# Mutating a nanobody against p53 and DNA damage-regulated protein 1

The target was p53 and DNA damage-regulated protein 1 from Mucoromycota.

Target sequence: MDILPVLEERERIADEILTDKLAIVDYDRKRNSNREALNKLKKELKNESKVWINLGDMFIRMEKDKVQTLVNKDQQHLDSEISKLHENMKEKSTRLEQIEKGNIERMGGFNLKPIEAKDIYNITRMK

Starting nanobody (numbered sequentially, not by an antibody scheme): QVQLQESGGGLVQPGSSLRLSCAASGFFFPHDDFHWVRQAPGKGPEWVSIISGRGGHTNYATSVKGRFSISRDNPSKTLYLQMNSLRPEDSAVYYCARALDFQIVEPPEQEDLQYRGQGTQVTVSS

The two are predicted to dock like this:
């Protein structure tokens, strides 16, 4: 019995879901940082026309209106990307369920257990 | 750790075109924002352009809009700044920078910027 193609597809989809989750976490962190920046521009820097921005090791003074425009566009972009990632993860989760259902049916349901990470690890090492 | 190396500068006449490159070593994540900044002699750094992560949103300083074009090639880990219709006031050392977000900070008392890279010199003169 050759179960390597099924294991490889399952692991590939799982890796893609994890990658999508990590991207969402990163994008959400950036949305929160952007929200804090917009709040500062609205409150603490209400009367300023220019503001200081840290770009890594470089401090740049920029027009507040320009910064607001850039941050608002970034927020719209991040919202769109997060929505796309959620839809992608939903599709991949459905695909993974179908593969797991097909695995059980293909194996006849006879006292089989899911392949564990240690089993996959041992198989790849033998090669 | 990402390191950035600028190149492509030179001495050109007004009205000329020039393309700057910024090569990244190490990781070059597709979702990171990158900026071009320039610094003329005796002046503080001036923001020039941004290209955002996935989705590729771009924006420009008013002084260069319509003349400059930022782009990126993620497989080669390279950013570009196409500069057209160059003017003497575009003369500066150009730097690329990676930013994860917009961090609003207190005004610095003095330039605390250390050399990160050498930048690339653009000189526009007749």
């Amino acid at each position: 019995m050759d179960i390597l193609p099924v294991l490889e597809e399952r692991e590939r989809i799982a890796d893609e879901i994890l990658t999508d989750k990590l991207a969402i976490v990163d994008y959400d962190r950036k949305r929160n940082s952007n929200r804090e920046a917009l709040n500062k521009l609205k409150k603490e820097l209400k009367n300023e026309s220019k503001v200081w921005i840290n770009l890594g090791d470089m401090f740049i003074r920029m027009e507040k209106d320009k910064v607001q425009t850039l941050v608002n566009k970034d927020q719209q972009h991040l919202d769109s990307e997060i929505s796309k990632l959620h839809e992608n993860m939903k599709e991949k989760s459905t695909r993974l369920e179908q593969i797991e259902k097909g695995n059980i049916e293909r194996m006849g349901g006879f006292n089989l257990k899911p392949i564990e990470a240690k089993d996959i690890y041992n198989i790849t090492r033998m090669k | 750790q990402v390191q950035l190396q600028e190149s492509g500068g030179g001495l050109v006449q007004p009205g000329s075109s020039l393309r700057l490159s910024c090569a990244a070593s190490g990781f070059f994540f597709p979702h990171d924002d990158f900026h071009w900044v320039r610094q003329a002699p005796g002046k503080g750094p001036e923001w020039v352009s941004i290209i955002s992560g996935r989705g590729g949103h771009t924006n420009y300083a008013t002084s260069v809009k319509g003349r400059f074009s930022i782009s990126r090639d993620n497989p080669s880990k390279t950013l570009y700044l196409q500069m057209n219709s160059l003017r003497p006031e575009d003369s500066a050392v150009y730097y690329c920078a990676r930013a994860l977000d917009f961090q609003i900070v207190e005004p610095p008392e003095q330039e605390d910027l250390q050399y990160r890279g050498q930048g690339t010199q653009v000189t526009v003169s007749s």

All structures and outcomes here were predicted computationally, and none was tested in the laboratory.

## Step 1: R54S+R98Y+D101Q+E106S

In the binder's CDR3, D101 formed a salt bridge with target R29 and a hydrogen bond to target S33, while R54, R98 and E106 only grazed the target. The variant ranked about level with the starting design, which remained the reference.

Q101 still lay against target S33 but lost both polar links, and S54 gained a hydrogen bond to target H77. Either the salt bridge was worth little or gains elsewhere offset it.

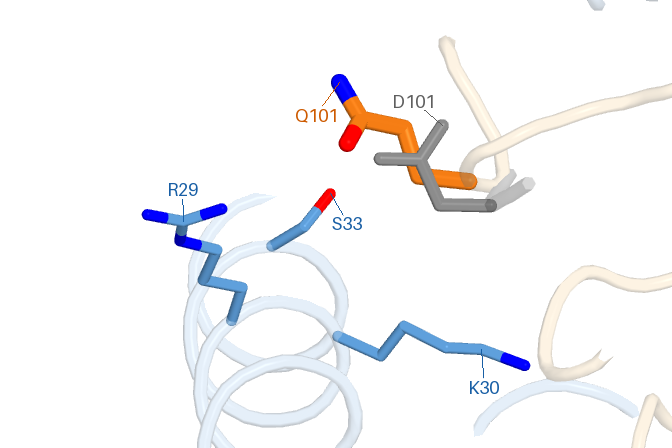
D101Q is shown near target R29, K30 and S33, with the old side chain gray, the new one orange and target residues blue. Dashes in these pictures mark polar contacts in a single prediction; some don't hold up in repeat predictions, and the text doesn't count them.

## Step 2: A97F

A97, at the base of CDR3, made only light contact with target L55. Phenylalanine was computed to be neutral and was not kept. The ring reached target M58, so there seemed to be room for bulk but little reward for it.

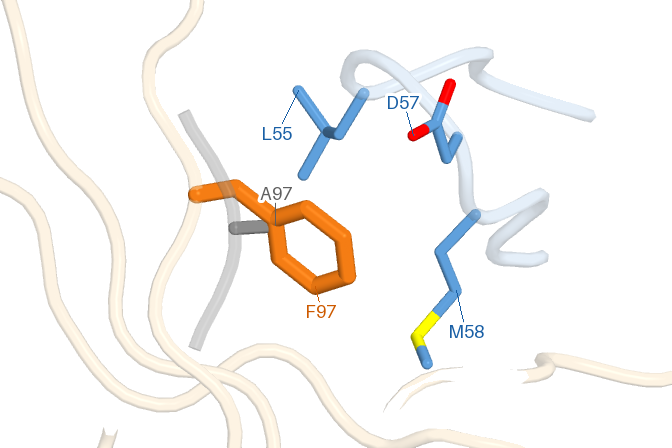
A97F is shown with target L55, D57 and M58.

## Step 3: L100F

L100 in CDR3 brushed target K30. The mutant ranked higher and became the reference.

F100 packed against target R29 and K30, and binder F102 picked up target M62. Arginine and lysine carry their charges on long hydrocarbon stems, which a broad ring probably covered better than leucine did.

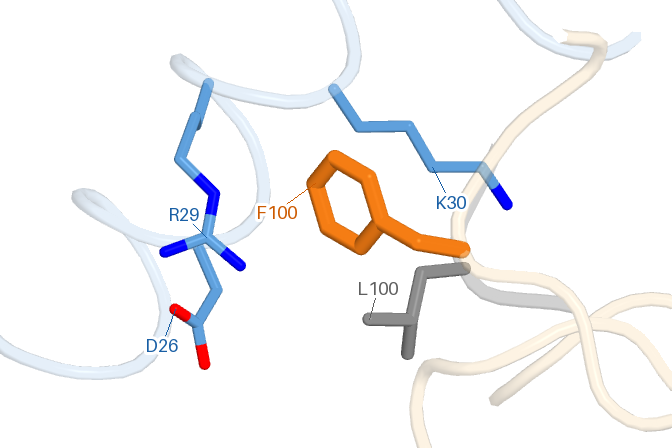
L100F is shown beside target D26, R29 and K30.

## Step 4: H35V

H35 in CDR1 rested against target L55. This single mutation was computed to be strongly unfavorable and was dropped.

V35 had no lasting target contact. Although a few contacts formed elsewhere, binder N59 and Y60 lost their hydrogen bonds to target K66, and F100 came off target K30. The shorter side chain may have left a gap that shifted the wider interface.

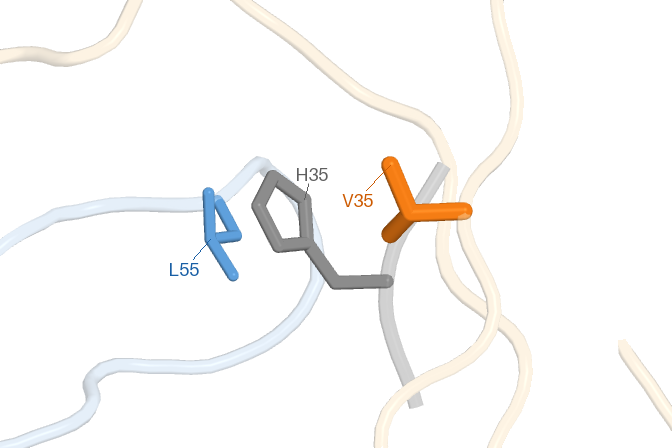
H35V is shown next to target L55.

## Step 5: I50V+I104W+V105D

Binder I50 touched target L70, and I104 sat among target A37, K40 and L41. V105 paired its backbone with target W52 and packed against W52 and F59. The variant ranked far below the reference.

It could not be placed reliably on the target, so its contacts were unknown. Tryptophan may have been too large for its site, or aspartate too costly to bury against aromatic rings.

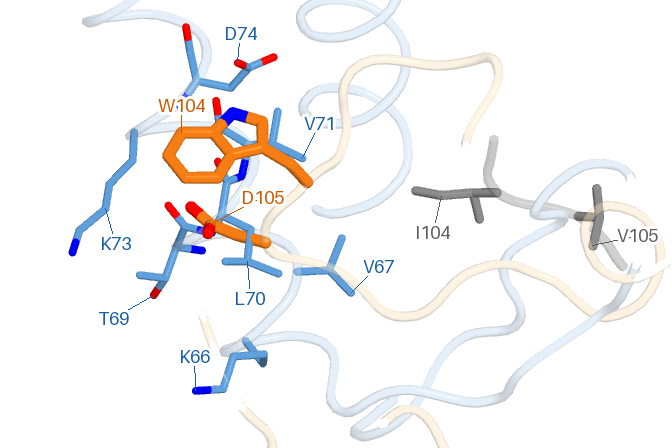
I104W+V105D is overlaid on the earlier design's position, with target residues including K66, L70, V71 and D74.

## Step 6: D33Y+H57G+A99G+F100L

Binder D33 formed a salt bridge with target K30, close to the like-charged target D74. H57 hydrogen-bonded to target H77, A99 touched target L55, and F100 covered target R29 and K30. The combination ranked lower and was set aside.

Y33 traded the salt bridge for a hydrogen bond to target D74, both glycines gave up packing, and L100 made only a backbone hydrogen bond to target K30. Undoing step 3 probably accounted for part of the loss.

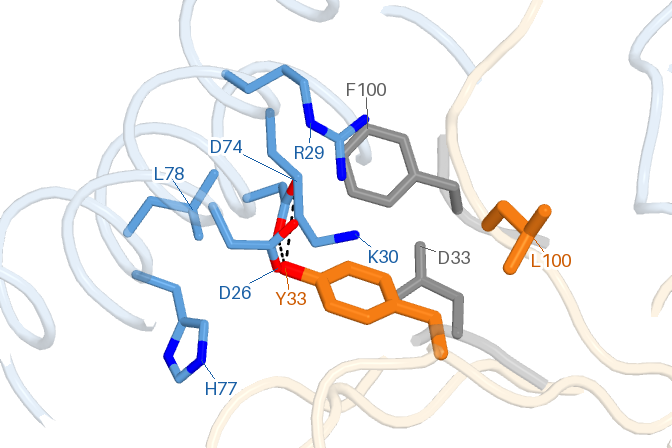
D33Y+F100L is shown with target R29, K30, D74 and H77.

## Step 7: G55Q+R98F+A99F

Binder G55 skimmed target H77, while R98 grazed target L55 and A99 packed against it. Together the mutations were computed to be highly unfavorable, and none was kept.

Q55 hydrogen-bonded to target S80 and E81, F99 contacted target N54 and L55, and F98 stayed peripheral. However, binder P45 lost target I60, and F102 lost target M62. The added bulk may have pried apart hydrophobic packing that mattered more than the new contacts.

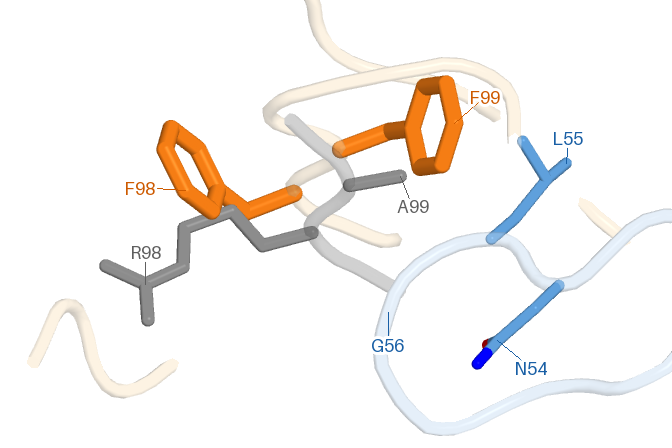
R98F+A99F is shown beside target N54, L55 and G56.

## Step 8: H31Y

H31 in CDR1 lay against target Y27 and hydrogen-bonded to it. The ranking hardly moved, and the reference stood. Y31 packed against target A23 and Y27 without the hydrogen bond, apparently an even trade.

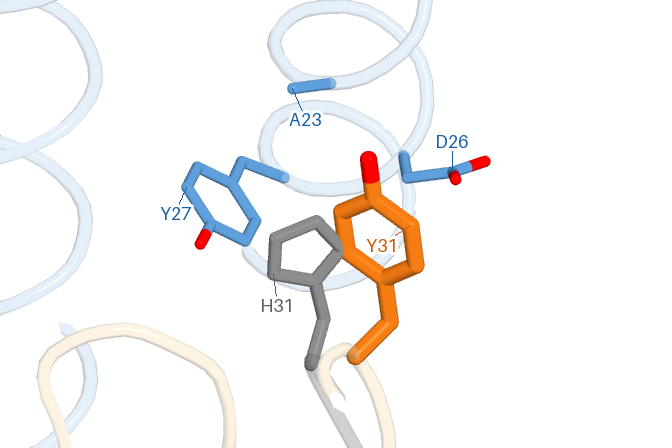
H31Y is shown with target A23, D26 and Y27.

## Step 9: I104Y+E106D+P108L

In CDR3, I104 contacted target A37, K40 and L41, E106 brushed target W52, and P108 lay on target W52 and F59. This variant ranked much lower and was discarded.

No dependable binding arrangement was predicted. As in step 5, a large aromatic residue at 104 was a suspect, although losing the rigid proline could also have unsettled the loop.

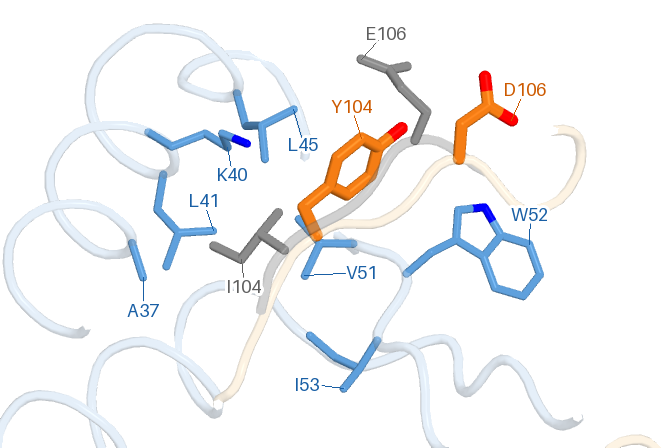
I104Y+E106D is shown with target A37, K40, L41 and W52.

## Step 10: F102N

F102 in CDR3 nestled against target M62, L70 and V71. Asparagine was computed to be unfavorable, so phenylalanine stayed.

N102 found no stable partner, and nearby binder A99 and F100 lost their earlier packing. A small polar amide is a poor match for a hydrophobic patch, and the ring had probably also held its neighbors in place.

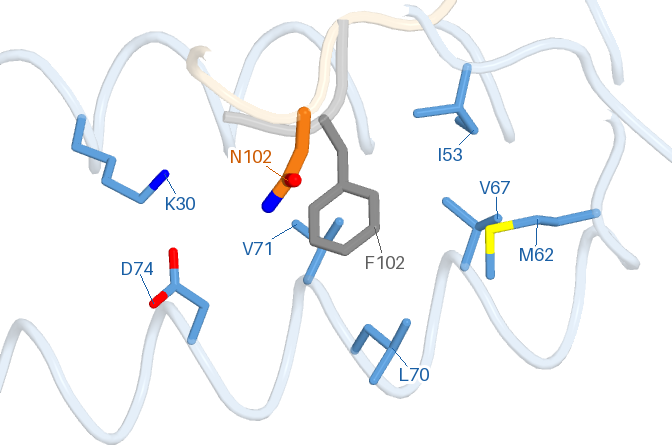
F102N is shown among target I53, M62, L70 and V71.

## Step 11: D101A+E106K+P107M

In the reference, D101 hydrogen-bonded to target S33, E106 grazed target W52, and P107 packed against that same tryptophan. The variant ranked about the same and was not adopted.

A101 and M107 kept only faint contacts, while K106 reached target L45. Neither the aspartate nor this proline appeared essential.

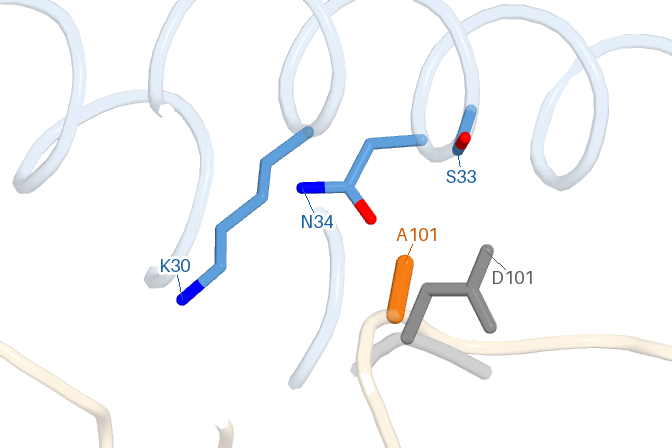
D101A is shown near target K30, S33 and N34.

## Step 12: I104N+V105I+P108D+L113Y

Binder I104 occupied the site at target A37, K40 and L41. V105 and P108 shared target W52 and F59, and L113 lightly touched F59. The set was computed to be very unfavorable, leaving the reference unchanged.

The modelled complex was too uncertain to give contacts. Putting polar N104 and charged D108 at two hydrophobic contact points was a plausible cause, though neither was tested alone.

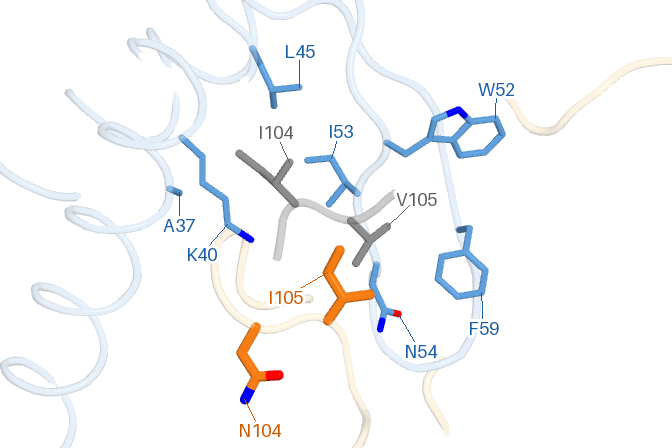
I104N+V105I is superimposed on the earlier design's position, with target A37, K40, W52 and F59.

## Step 13: R54T+H57F+D101G+I104V

In CDR2, R54 grazed target Y27 and H77, and H57 hydrogen-bonded to H77. In CDR3, D101 bonded to target S33, and I104 touched target A37, K40 and L41. The variant ranked higher, and all four mutations entered the reference.

T54 packed against target Y27 and hydrogen-bonded to target H77, while F57 spread across target L70, K73, D74 and H77. G101 made little contact. V104 fitted against target A37, L41 and I53, with a backbone hydrogen bond to K40. Wider coverage of the helix by F57 may have helped, but the credit could not be divided.

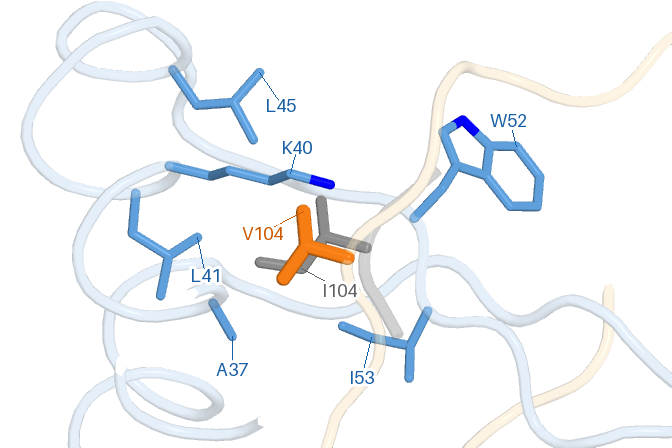
I104V is shown among target A37, K40, L41 and I53.

## Step 14: D32F+H35L+Y115M

Binder D32 brushed target K30, and H35 touched target L55. Y115 packed against target M58 and hydrogen-bonded to the backbone of target F59. The result ranked below the new reference and was dropped.

F32 had no persistent contact, L35 retained target L55, and M115 retained target M58 without the hydrogen bond. Binder H31 and D33 also lost contacts with target K30. The missing bond or the removal of H35, already costly in step 4, might have been responsible.

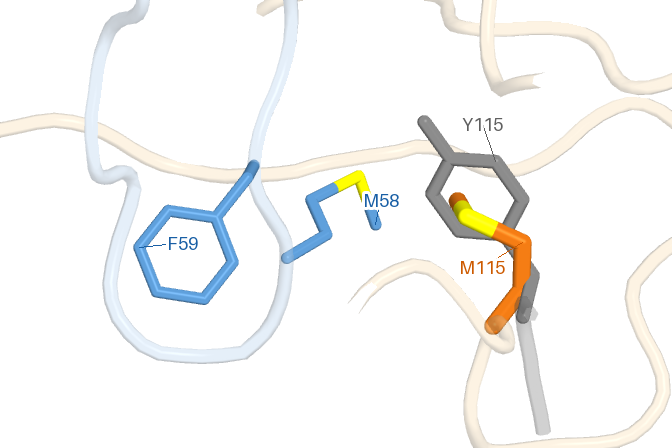
Y115M is shown beside target M58 and F59.

## Step 15: N59D+F100Y+Y115S

Binder N59 hydrogen-bonded to target K66 and touched L70, F100 covered target D26, R29 and K30, and Y115 engaged target M58 and F59. These mutations were computed to be unfavorable and were not carried forward.

D59 gained salt bridges with target K66 and K73. Y100 bonded to the backbone of target D26 but left R29, and S115 merely grazed target D57. The new polar links apparently did not repay the lost aromatic packing.

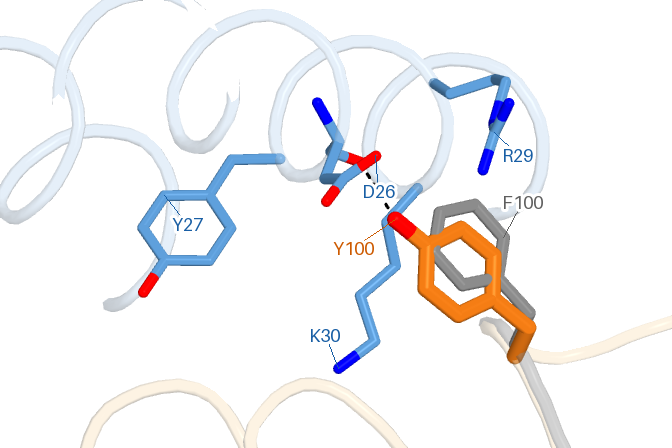
F100Y is shown with target D26, Y27, R29 and K30.

## Step 16: H31I+D32F+T58I

Binder H31 packed against target A23, D26 and Y27, with hydrogen bonds to D26 and K30. D32 skimmed target K30, and T58 had no regular partner. The variant ranked higher and took over as the reference.

I31 kept the packing against target D26 and the backbone bond to K30, while F32 and I58 made little or no contact. Elsewhere some contacts were lost and others gained, including a hydrogen bond from binder S52 to target H77. The contacts did not clearly explain the improvement.

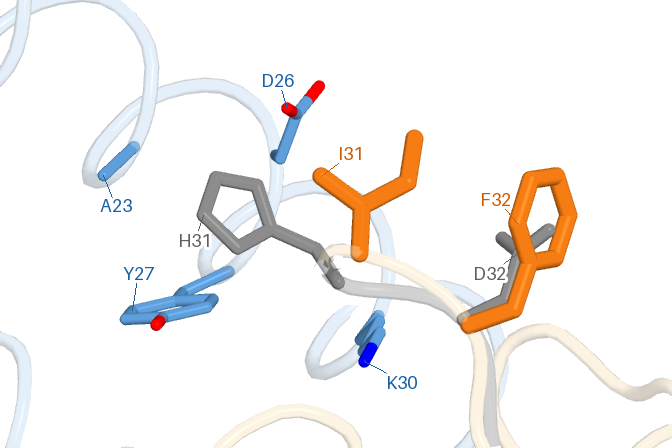
H31I+D32F is shown near target A23, D26, Y27 and K30.

## Step 17: H35L+G53Y+P108W+Y115K

Binder H35 rested on target L55, G53 grazed target K30, P108 lay against target W52 and F59, and Y115 touched target D57. The combination ranked far lower and was rejected.

The prediction gave no trustworthy placement. Large rings in place of glycine and proline may have distorted the loops, and positions 35, 108 and 115 had each been changed in earlier unfavorable variants.

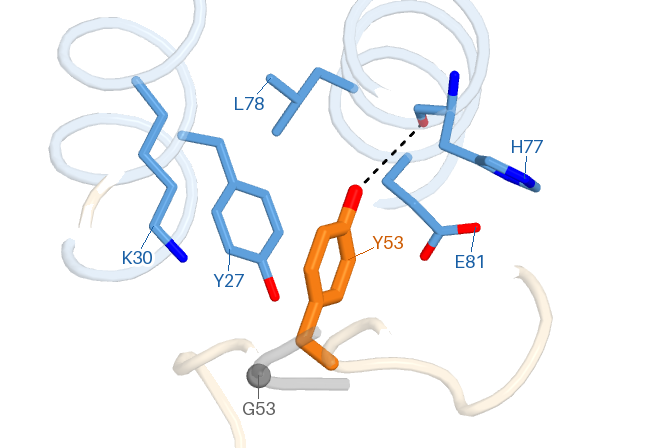
G53Y is shown with target Y27, K30, H77 and E81.

## The resulting design and what the predictions favored

The best design came from step 16 and ranked far higher than the start. It carried H31I+D32F+R54T+H57F+T58I+L100F+D101G+I104V.

Final sequence: QVQLQESGGGLVQPGSSLRLSCAASGFFFPIFDFHWVRQAPGKGPEWVSIISGTGGFINYATSVKGRFSISRDNPSKTLYLQMNSLRPEDSAVYYCARAFGFQVVEPPEQEDLQYRGQGTQVTVSS

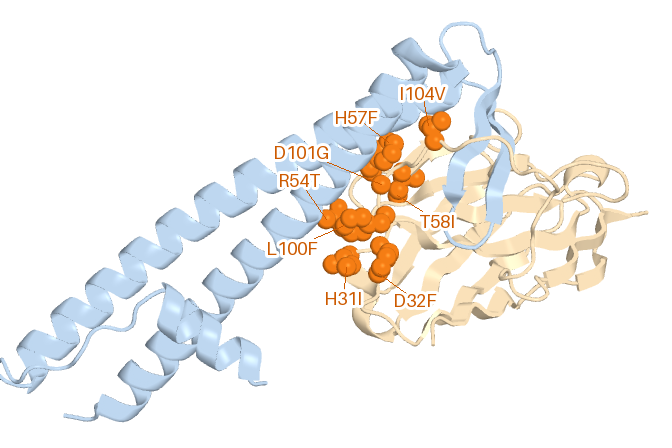
The whole final complex is shown with the target pale blue, the binder pale orange and side chains that differ from the start as orange spheres.

The predictions favored a CDR3 with well-fitted hydrophobic side chains. Single mutations supported phenylalanine at 100, over target R29 and K30, and at 102, against target L70 and V71. Combined mutations suggested valine or isoleucine at 104, with V105 and P108 against target W52 and F59. Binder Q103 and V105 also paired their backbones with the target strand at N54 and W52, whereas position 101 tolerated several residues.

Outside CDR3, the clearest preference was for keeping H35 against target L55. T54 and F57 appeared to suit the helix around target H77, although they arrived with other mutations. Framework residues V37, P45, W47 and Y95, never varied, covered the hydrophobic surface formed by target M58, I60 and M62.

The predictions argued against valine at 35 and asparagine at 102. With less certainty, they also disfavored large aromatic or polar residues at 104, a charge at 105, bulk at 99, and replacing P108 or Y115. Overall, they favored preserving close hydrophobic packing over adding hydrogen bonds or salt bridges at its expense.